Scientist: The target is a bacterial YdhG-like domain-containing protein, and the binder is a nanobody.

Target: MTNRNKAVDAFMKTLEHPRKAEVERIRALILGLDKDIQERIKWNAPSFGPGQEDRVTFRLAPKGKLQLIFHRGAKAKDAAGFAFEDPSGLLQWAAKDRAVLELGEAEAVKPQVLGELVRRWMAATREG

Starting binder: EVQLVESGGGLVQAGGSLRLSCVASGILFRRYGLAWYRQPPGNERDWVATISRNGTSYADSVKGRFTVSRDNAKNTLYLQMNSLEPEDTATYYCWDAYSDIWGQGTLVTVSS

Where do they meet?

Colleague: Mainly at two target stretches, Glu85 to Trp93 and Glu107 to Val113, both largely loop. Numbering is sequential along each chain, not by an antibody scheme. All structures and binding outcomes here are computed, not measured.

Scientist: What happens to binding in the R53Q+N54D variant?

Colleague: It likely goes up, so both swaps stay. In CDR2, Gln53 rests against target Gln92, whereas arginine had no steady partner. Asp54 trades asparagine's hydrogen bonds to the target's Gly89 and Leu91 backbone for packing and a backbone bond at Trp93. Either swap could be responsible.

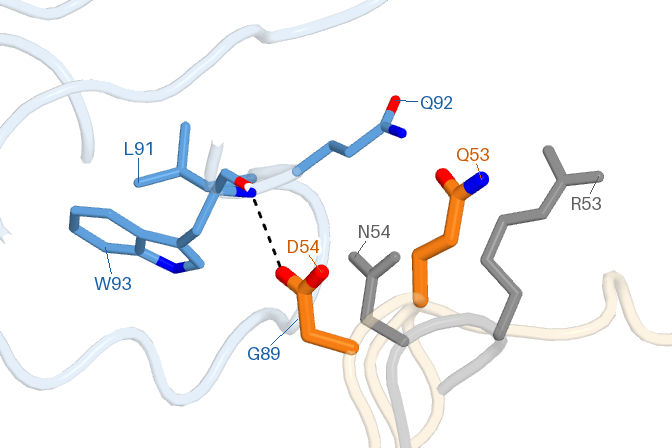
R53Q+N54D near target Gly89, Leu91, Gln92 and Trp93, with old side chains gray, new ones orange and target residues blue. Only one of the repeated predictions is pictured each time, with dashes for its possible hydrogen bonds; the text follows the consensus of the predictions, so the two can differ.

Scientist: Is G33R+W95E+Y98R worth pursuing for binding?

Colleague: No, it's predicted to bind far worse, with no reliable placement. Binder Gly33 lay near target Ser88 to Leu90, Trp95 against Ser88, and Tyr98 against Leu90 and Glu107 to Val109. Three new charges may be hard to bury there.

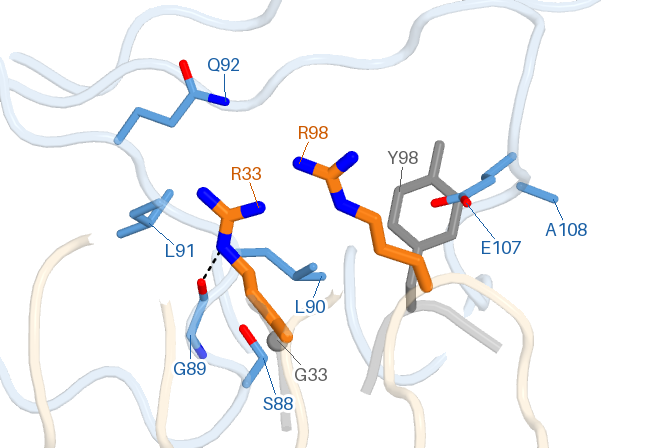
G33R and Y98R near target Ser88, Leu90 and Glu107.

Scientist: What's the binding verdict on Y98M?

Colleague: Favorable: stronger predicted binding, making this the best design so far. In CDR3, Met98 still covers target Glu107 to Val109. It gives up tyrosine's Leu90 contact and hydrogen bond to the Glu107 backbone, but bonds backbone to backbone with target Lys110. A flexible side chain may fit this loop better.

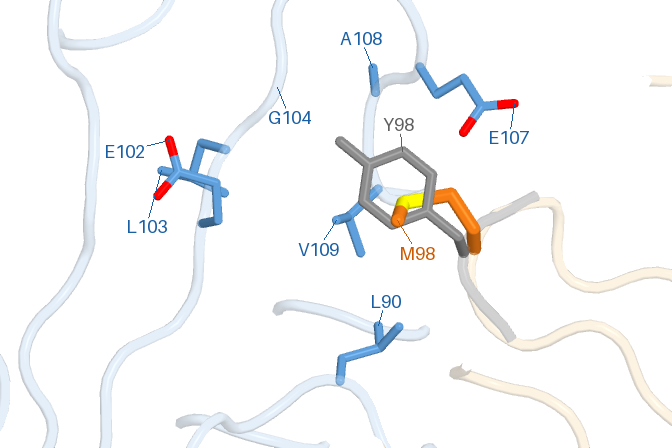
Y98M near target Leu90, Glu107, Ala108 and Val109.

Scientist: Does T50E+S52H disrupt association with the target?

Colleague: Yes, severely in the prediction, which finds no convincing arrangement. In CDR2, Thr50 touched target Pro87 and hydrogen-bonded to its backbone, while Ser52 lay against Gly89. Larger residues probably crowd that loop.

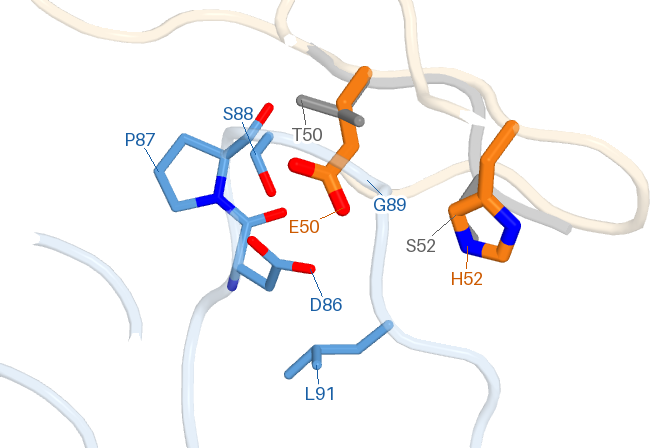
T50E+S52H laid onto the earlier design's pose, near target Pro87 and Gly89.

Scientist: I'm deciding whether to order G33W+D100S. Does it bind better or worse than the best design so far?

Colleague: Far worse by prediction, and its placement is uncertain. Tryptophan may not fit where binder Gly33 skims target Ser88 to Leu90. Serine also removes the charge of Asp100, which lay against target Lys110 and Val113.

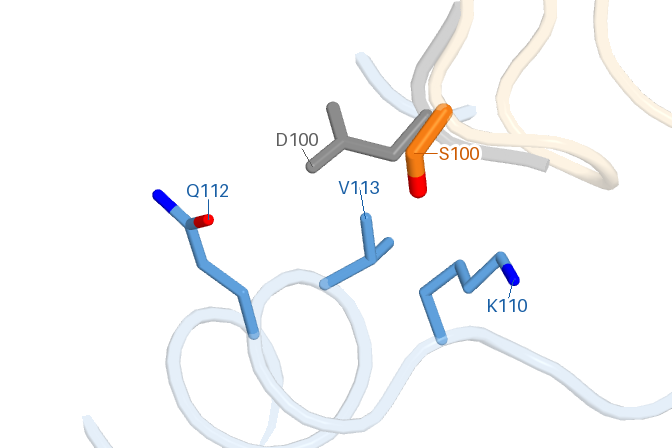
D100S laid onto the earlier design's pose, near target Lys110, Gln112 and Val113.

Scientist: Would D54G+M98Y hurt how this binder sticks?

Colleague: Yes, it's predicted to hurt. Gly54 loses hold of target Trp93, and Tyr98 only grazes Ala108 and Lys110. The binder shifts, gaining hydrogen bonds to the target's Ser88 and Glu102 backbone but losing packing at Gln92, Leu90 and Lys110.

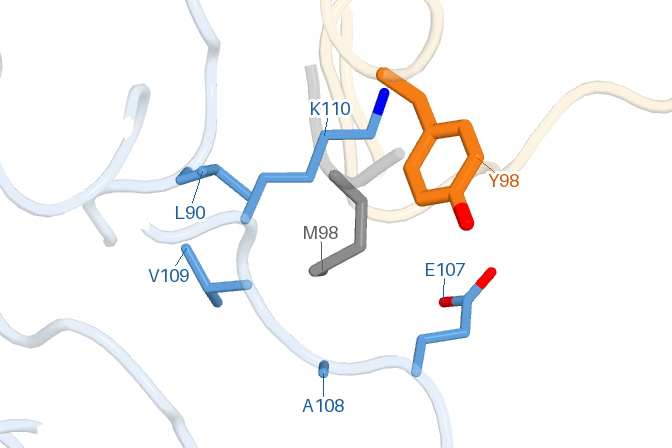
M98Y near target Glu107 to Lys110.

Scientist: What happens to binding with F29E+Y32P+Q53R?

Colleague: It's expected to rise, and all three swaps carry forward. In CDR1, position 29 still has no steady partner, and Pro32 keeps tyrosine's contact with target Leu90. Arg53 only brushes target Gln92. Binder Arg31 gains a salt bridge to target Glu107, though the packing on target Trp93 and the backbone bond to Lys110 go. Proline might stiffen CDR1 helpfully, but its effect isn't isolated.

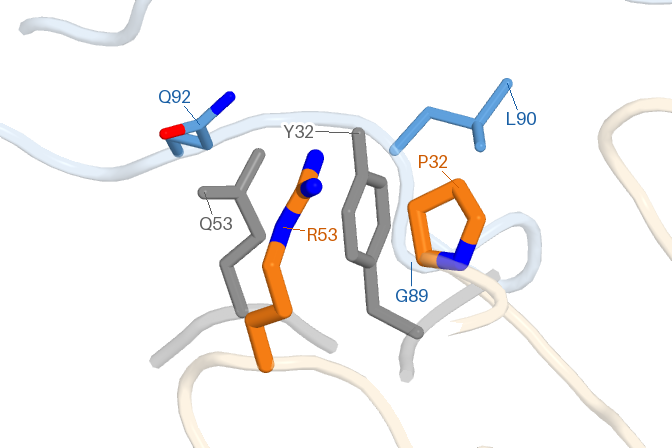
Y32P and Q53R near target Gly89, Leu90 and Gln92.

Scientist: Is P32F+D54G+M98Y worth pursuing?

Colleague: No, modelled binding is far worse. Phe32 lets go of target Leu90, Gly54 lets go of Trp93, and the binder's Arg31 salt bridge disappears. Tyr98 touches more of the target, apparently without compensating.

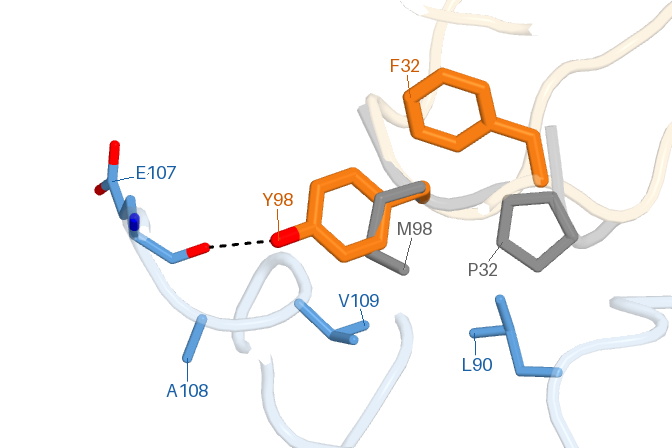
P32F and M98Y near target Leu90 and Glu107 to Val109.

Scientist: What's the verdict on L34Q+M98Y?

Colleague: Unfavorable: much weaker predicted binding. Binder position 34 only grazes target Ser88 either way, while Tyr98 adds packing and hydrogen bonds to the target's Gly104 and Glu107 backbone. The contacts don't explain the drop.

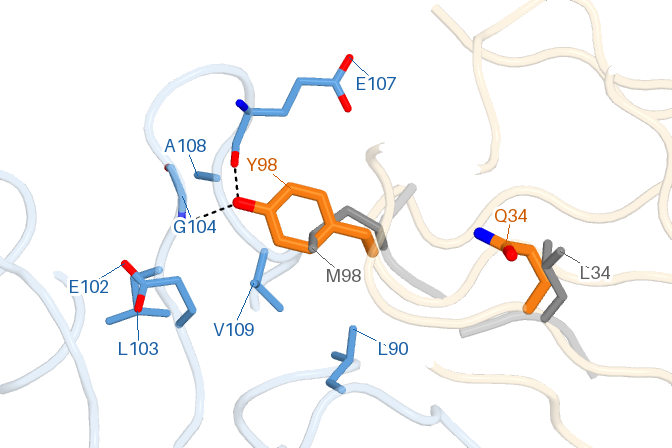
L34Q+M98Y near target Leu90, Gly104 and Glu107.

Scientist: Does S99N disrupt association?

Colleague: Yes, it's predicted to weaken. In CDR3, Ser99 lightly touched target Glu107 and Lys110, and asparagine brushes only Lys110. Such marginal contacts offer little explanation.

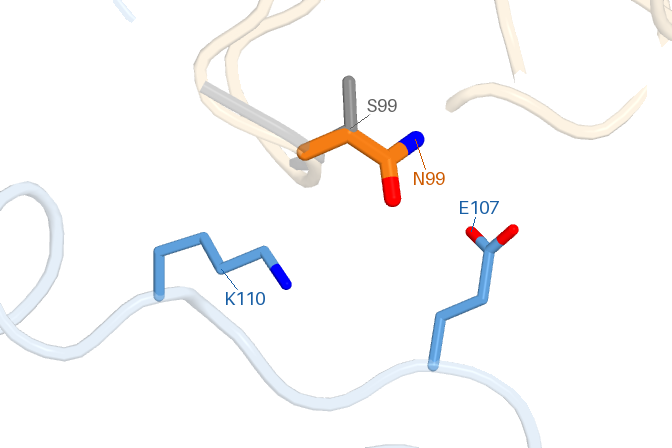
S99N near target Glu107 and Lys110.

Scientist: Does W95L bind better or worse than the best design so far?

Colleague: Worse; computed binding drops sharply. The binder's Trp95 spanned target Ser88 and Val113, and leucine holds neither, despite new contacts from binder Asp54 and Met98. The broad ring seems needed to bridge the two target stretches.

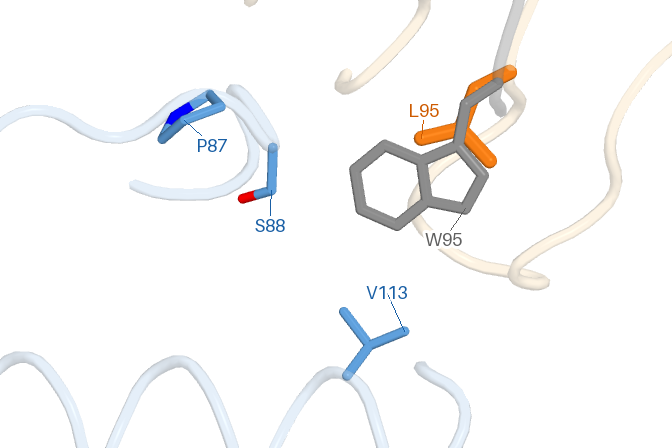
W95L near target Pro87, Ser88 and Val113.

Scientist: Would A97L hurt how it sticks?

Colleague: Yes, it's predicted to hurt badly, leaving no trustworthy pose. In CDR3, Ala97 tucks its methyl group against target Ser88 and Leu90, in a space probably too tight for leucine.

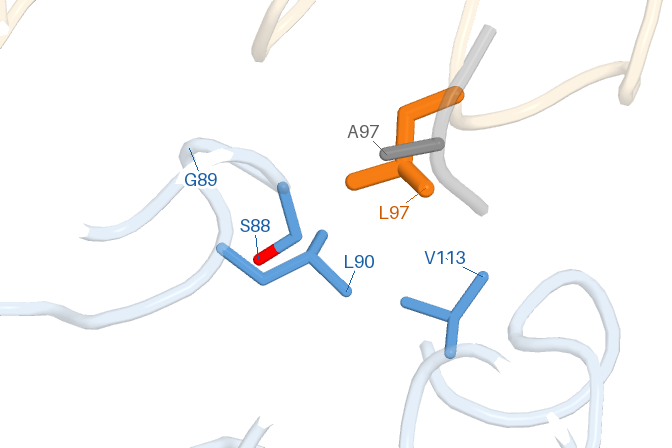
A97L near target Ser88, Gly89, Leu90 and Val113.

Scientist: What happens to binding with G33E+W95M+A97N?

Colleague: It likely falls a long way, and the binder can't be placed reliably. All three original residues face target Ser88. The swaps remove the tryptophan ring and put larger polar groups beside target Leu90, plausibly spoiling a close fit.

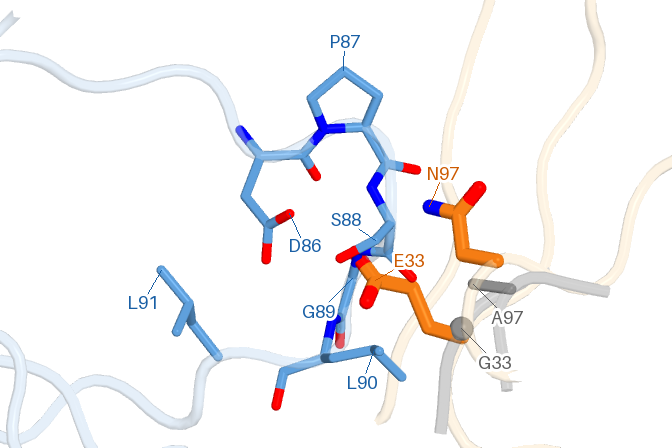
G33E and A97N laid onto the earlier design's pose, near target Ser88 to Leu90.

Scientist: Is R31L worth pursuing?

Colleague: No, it's expected to bind worse. The binder's Arg31 paired with target Glu107, whereas uncharged leucine finds no lasting contact. That suggests the salt bridge contributes.

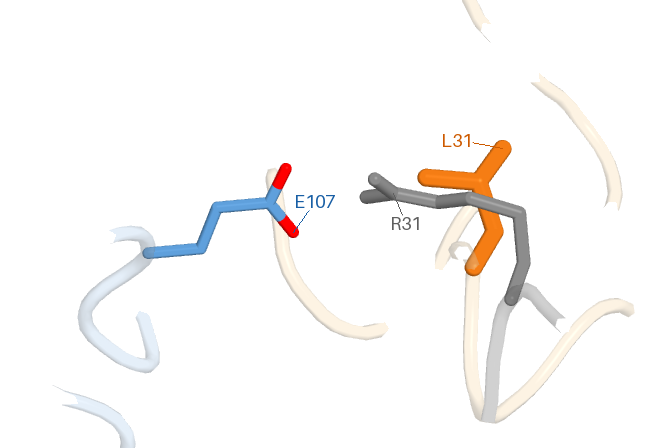
R31L near target Glu107.

Scientist: What's the verdict on M98Y alone?

Colleague: Unfavorable: much weaker modelled binding. Tyrosine keeps methionine's contacts with target Glu107 and Val109, adding Leu90 and a hydrogen bond to the Glu107 backbone. Binder Asp96 also loses its close approach to that like-charged glutamate. These changes look helpful, so they don't explain the result; perhaps the rigid ring carries a cost in fit.

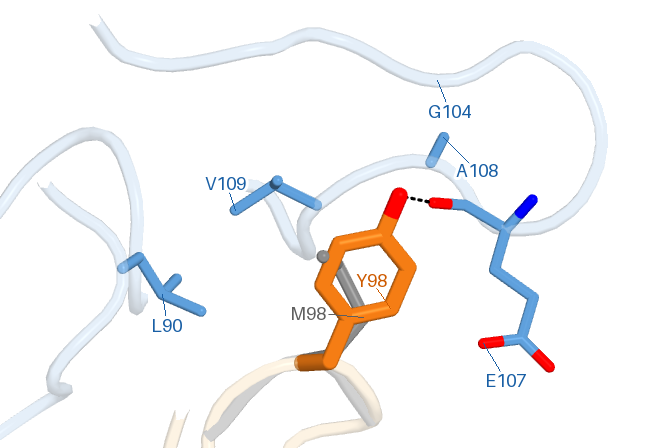
M98Y near target Leu90, Glu107 and Val109.

Scientist: Does P32Y+D54N+M98Y disrupt association?

Colleague: Yes, the predicted loss is large. Tyr32 reaches target Leu90 and Val109, but Tyr98 merely skims Glu107 and Lys110. Asn54 bonds to the target backbone at Leu91 instead of Trp93, and binder Ala97 leaves Leu90. No single swap can be blamed.

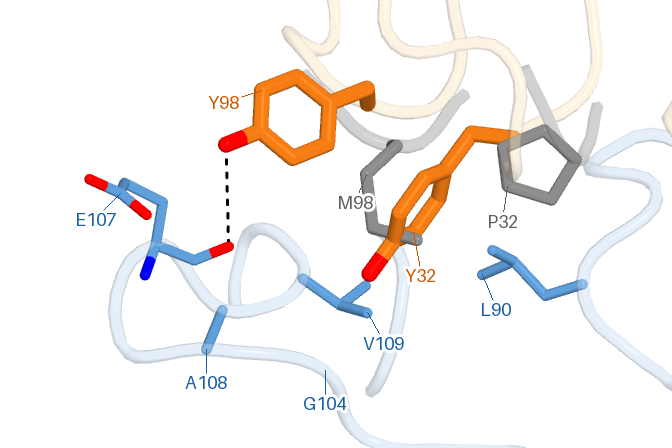
P32Y and M98Y near target Leu90, Glu107 and Val109.

Scientist: Would P32I+L34K+D54E bind better or worse than the best design so far?

Colleague: Far worse, according to the prediction. Ile32 loses target Leu90, and Lys34 loses leucine's faint touch on Ser88. Glu54 lies against target Gln92 and Trp93 without aspartate's backbone bond, so side-chain length may matter even when charge is kept.

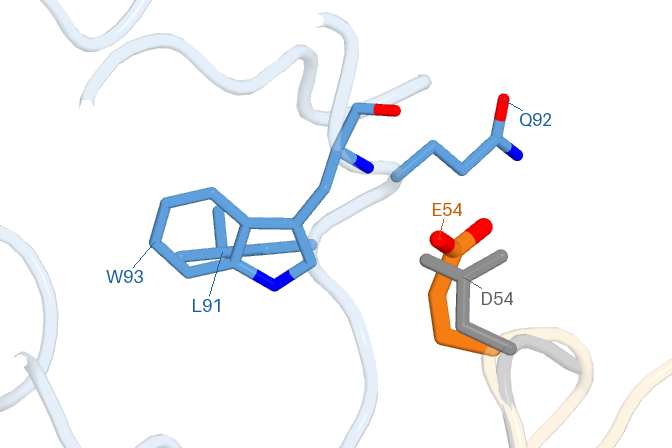
D54E near target Leu91, Gln92 and Trp93.

Scientist: Would S52E hurt how it sticks?

Colleague: Yes, it's expected to hurt a great deal. Glu52 still meets target Gly89, but nearby binder Asp54 loses its bond to the Trp93 backbone. A longer, acidic side chain may unsettle CDR2.

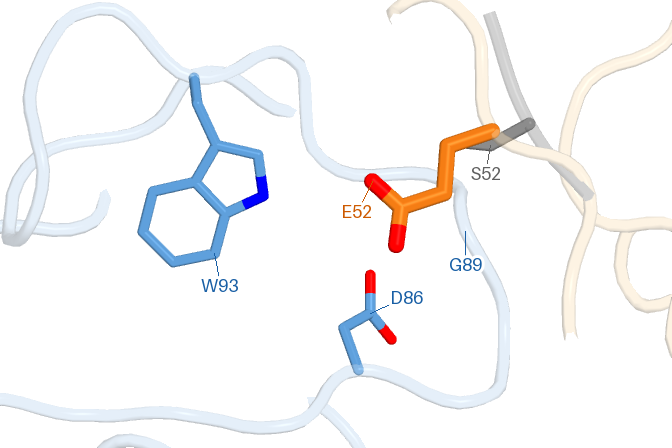
S52E near target Asp86, Gly89 and Trp93.

Scientist: What happens to binding with P32T+L34F?

Colleague: It likely goes down. Thr32 only brushes target Gly89 and Leu90, and Phe34, like leucine, hardly reaches Ser88. Binder Met98 regains its backbone bond with target Lys110, but looser packing on Leu90 may outweigh that.

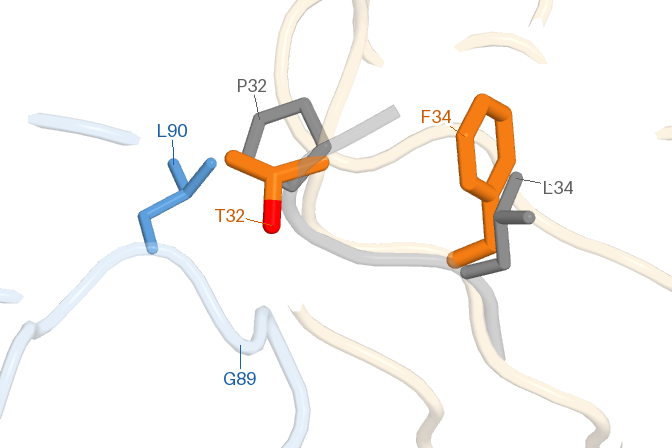
P32T+L34F near target Gly89 and Leu90.

Scientist: Which design is best overall?

Colleague: The one carrying F29E+Y32P+N54D+Y98M, with position 53 back at arginine. It's predicted to bind far better than the start, and its interface is modelled with confidence.

Final binder: EVQLVESGGGLVQAGGSLRLSCVASGILERRPGLAWYRQPPGNERDWVATISRDGTSYADSVKGRFTVSRDNAKNTLYLQMNSLEPEDTATYYCWDAMSDIWGQGTLVTVSS

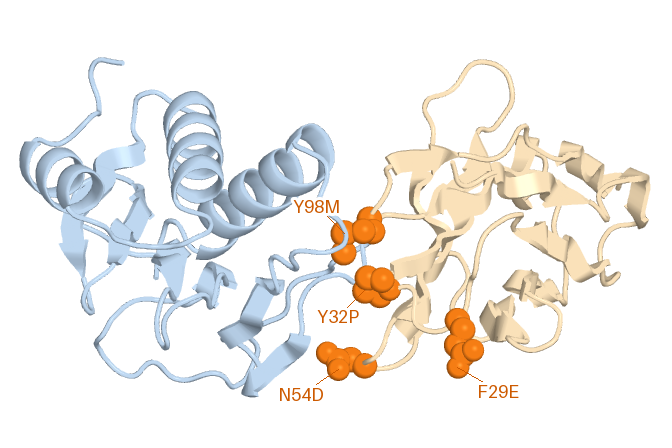
The final complex, with the target pale blue, the binder pale orange and side chains that differ from the start as orange spheres.

Scientist: So what does this target want from a binder?

Colleague: The predictions favor small residues around the target's Pro87 to Leu90 loop: binder Gly33, Thr50, Ser52 and Ala97, though only the last two were swapped alone. They favor a broad aromatic Trp95 across target Ser88 and Val113, flexible Met98 against Glu107 and Val109, and positive Arg31 paired with Glu107.

Binder Pro32 on target Leu90 and Asp54 at the Trp93 backbone also look useful, on the evidence of combined swaps. Binder Trp47, never varied, covers target Glu85 and Pro87, while Asp100 meets target Lys110 and Val113.

The predictions argue against adding bulk or charge at the small positions, replacing the binder's Trp95 ring, or putting tyrosine at 98 or asparagine at 99. Tyrosine at 98 shows that extra contacts need not mean stronger predicted binding.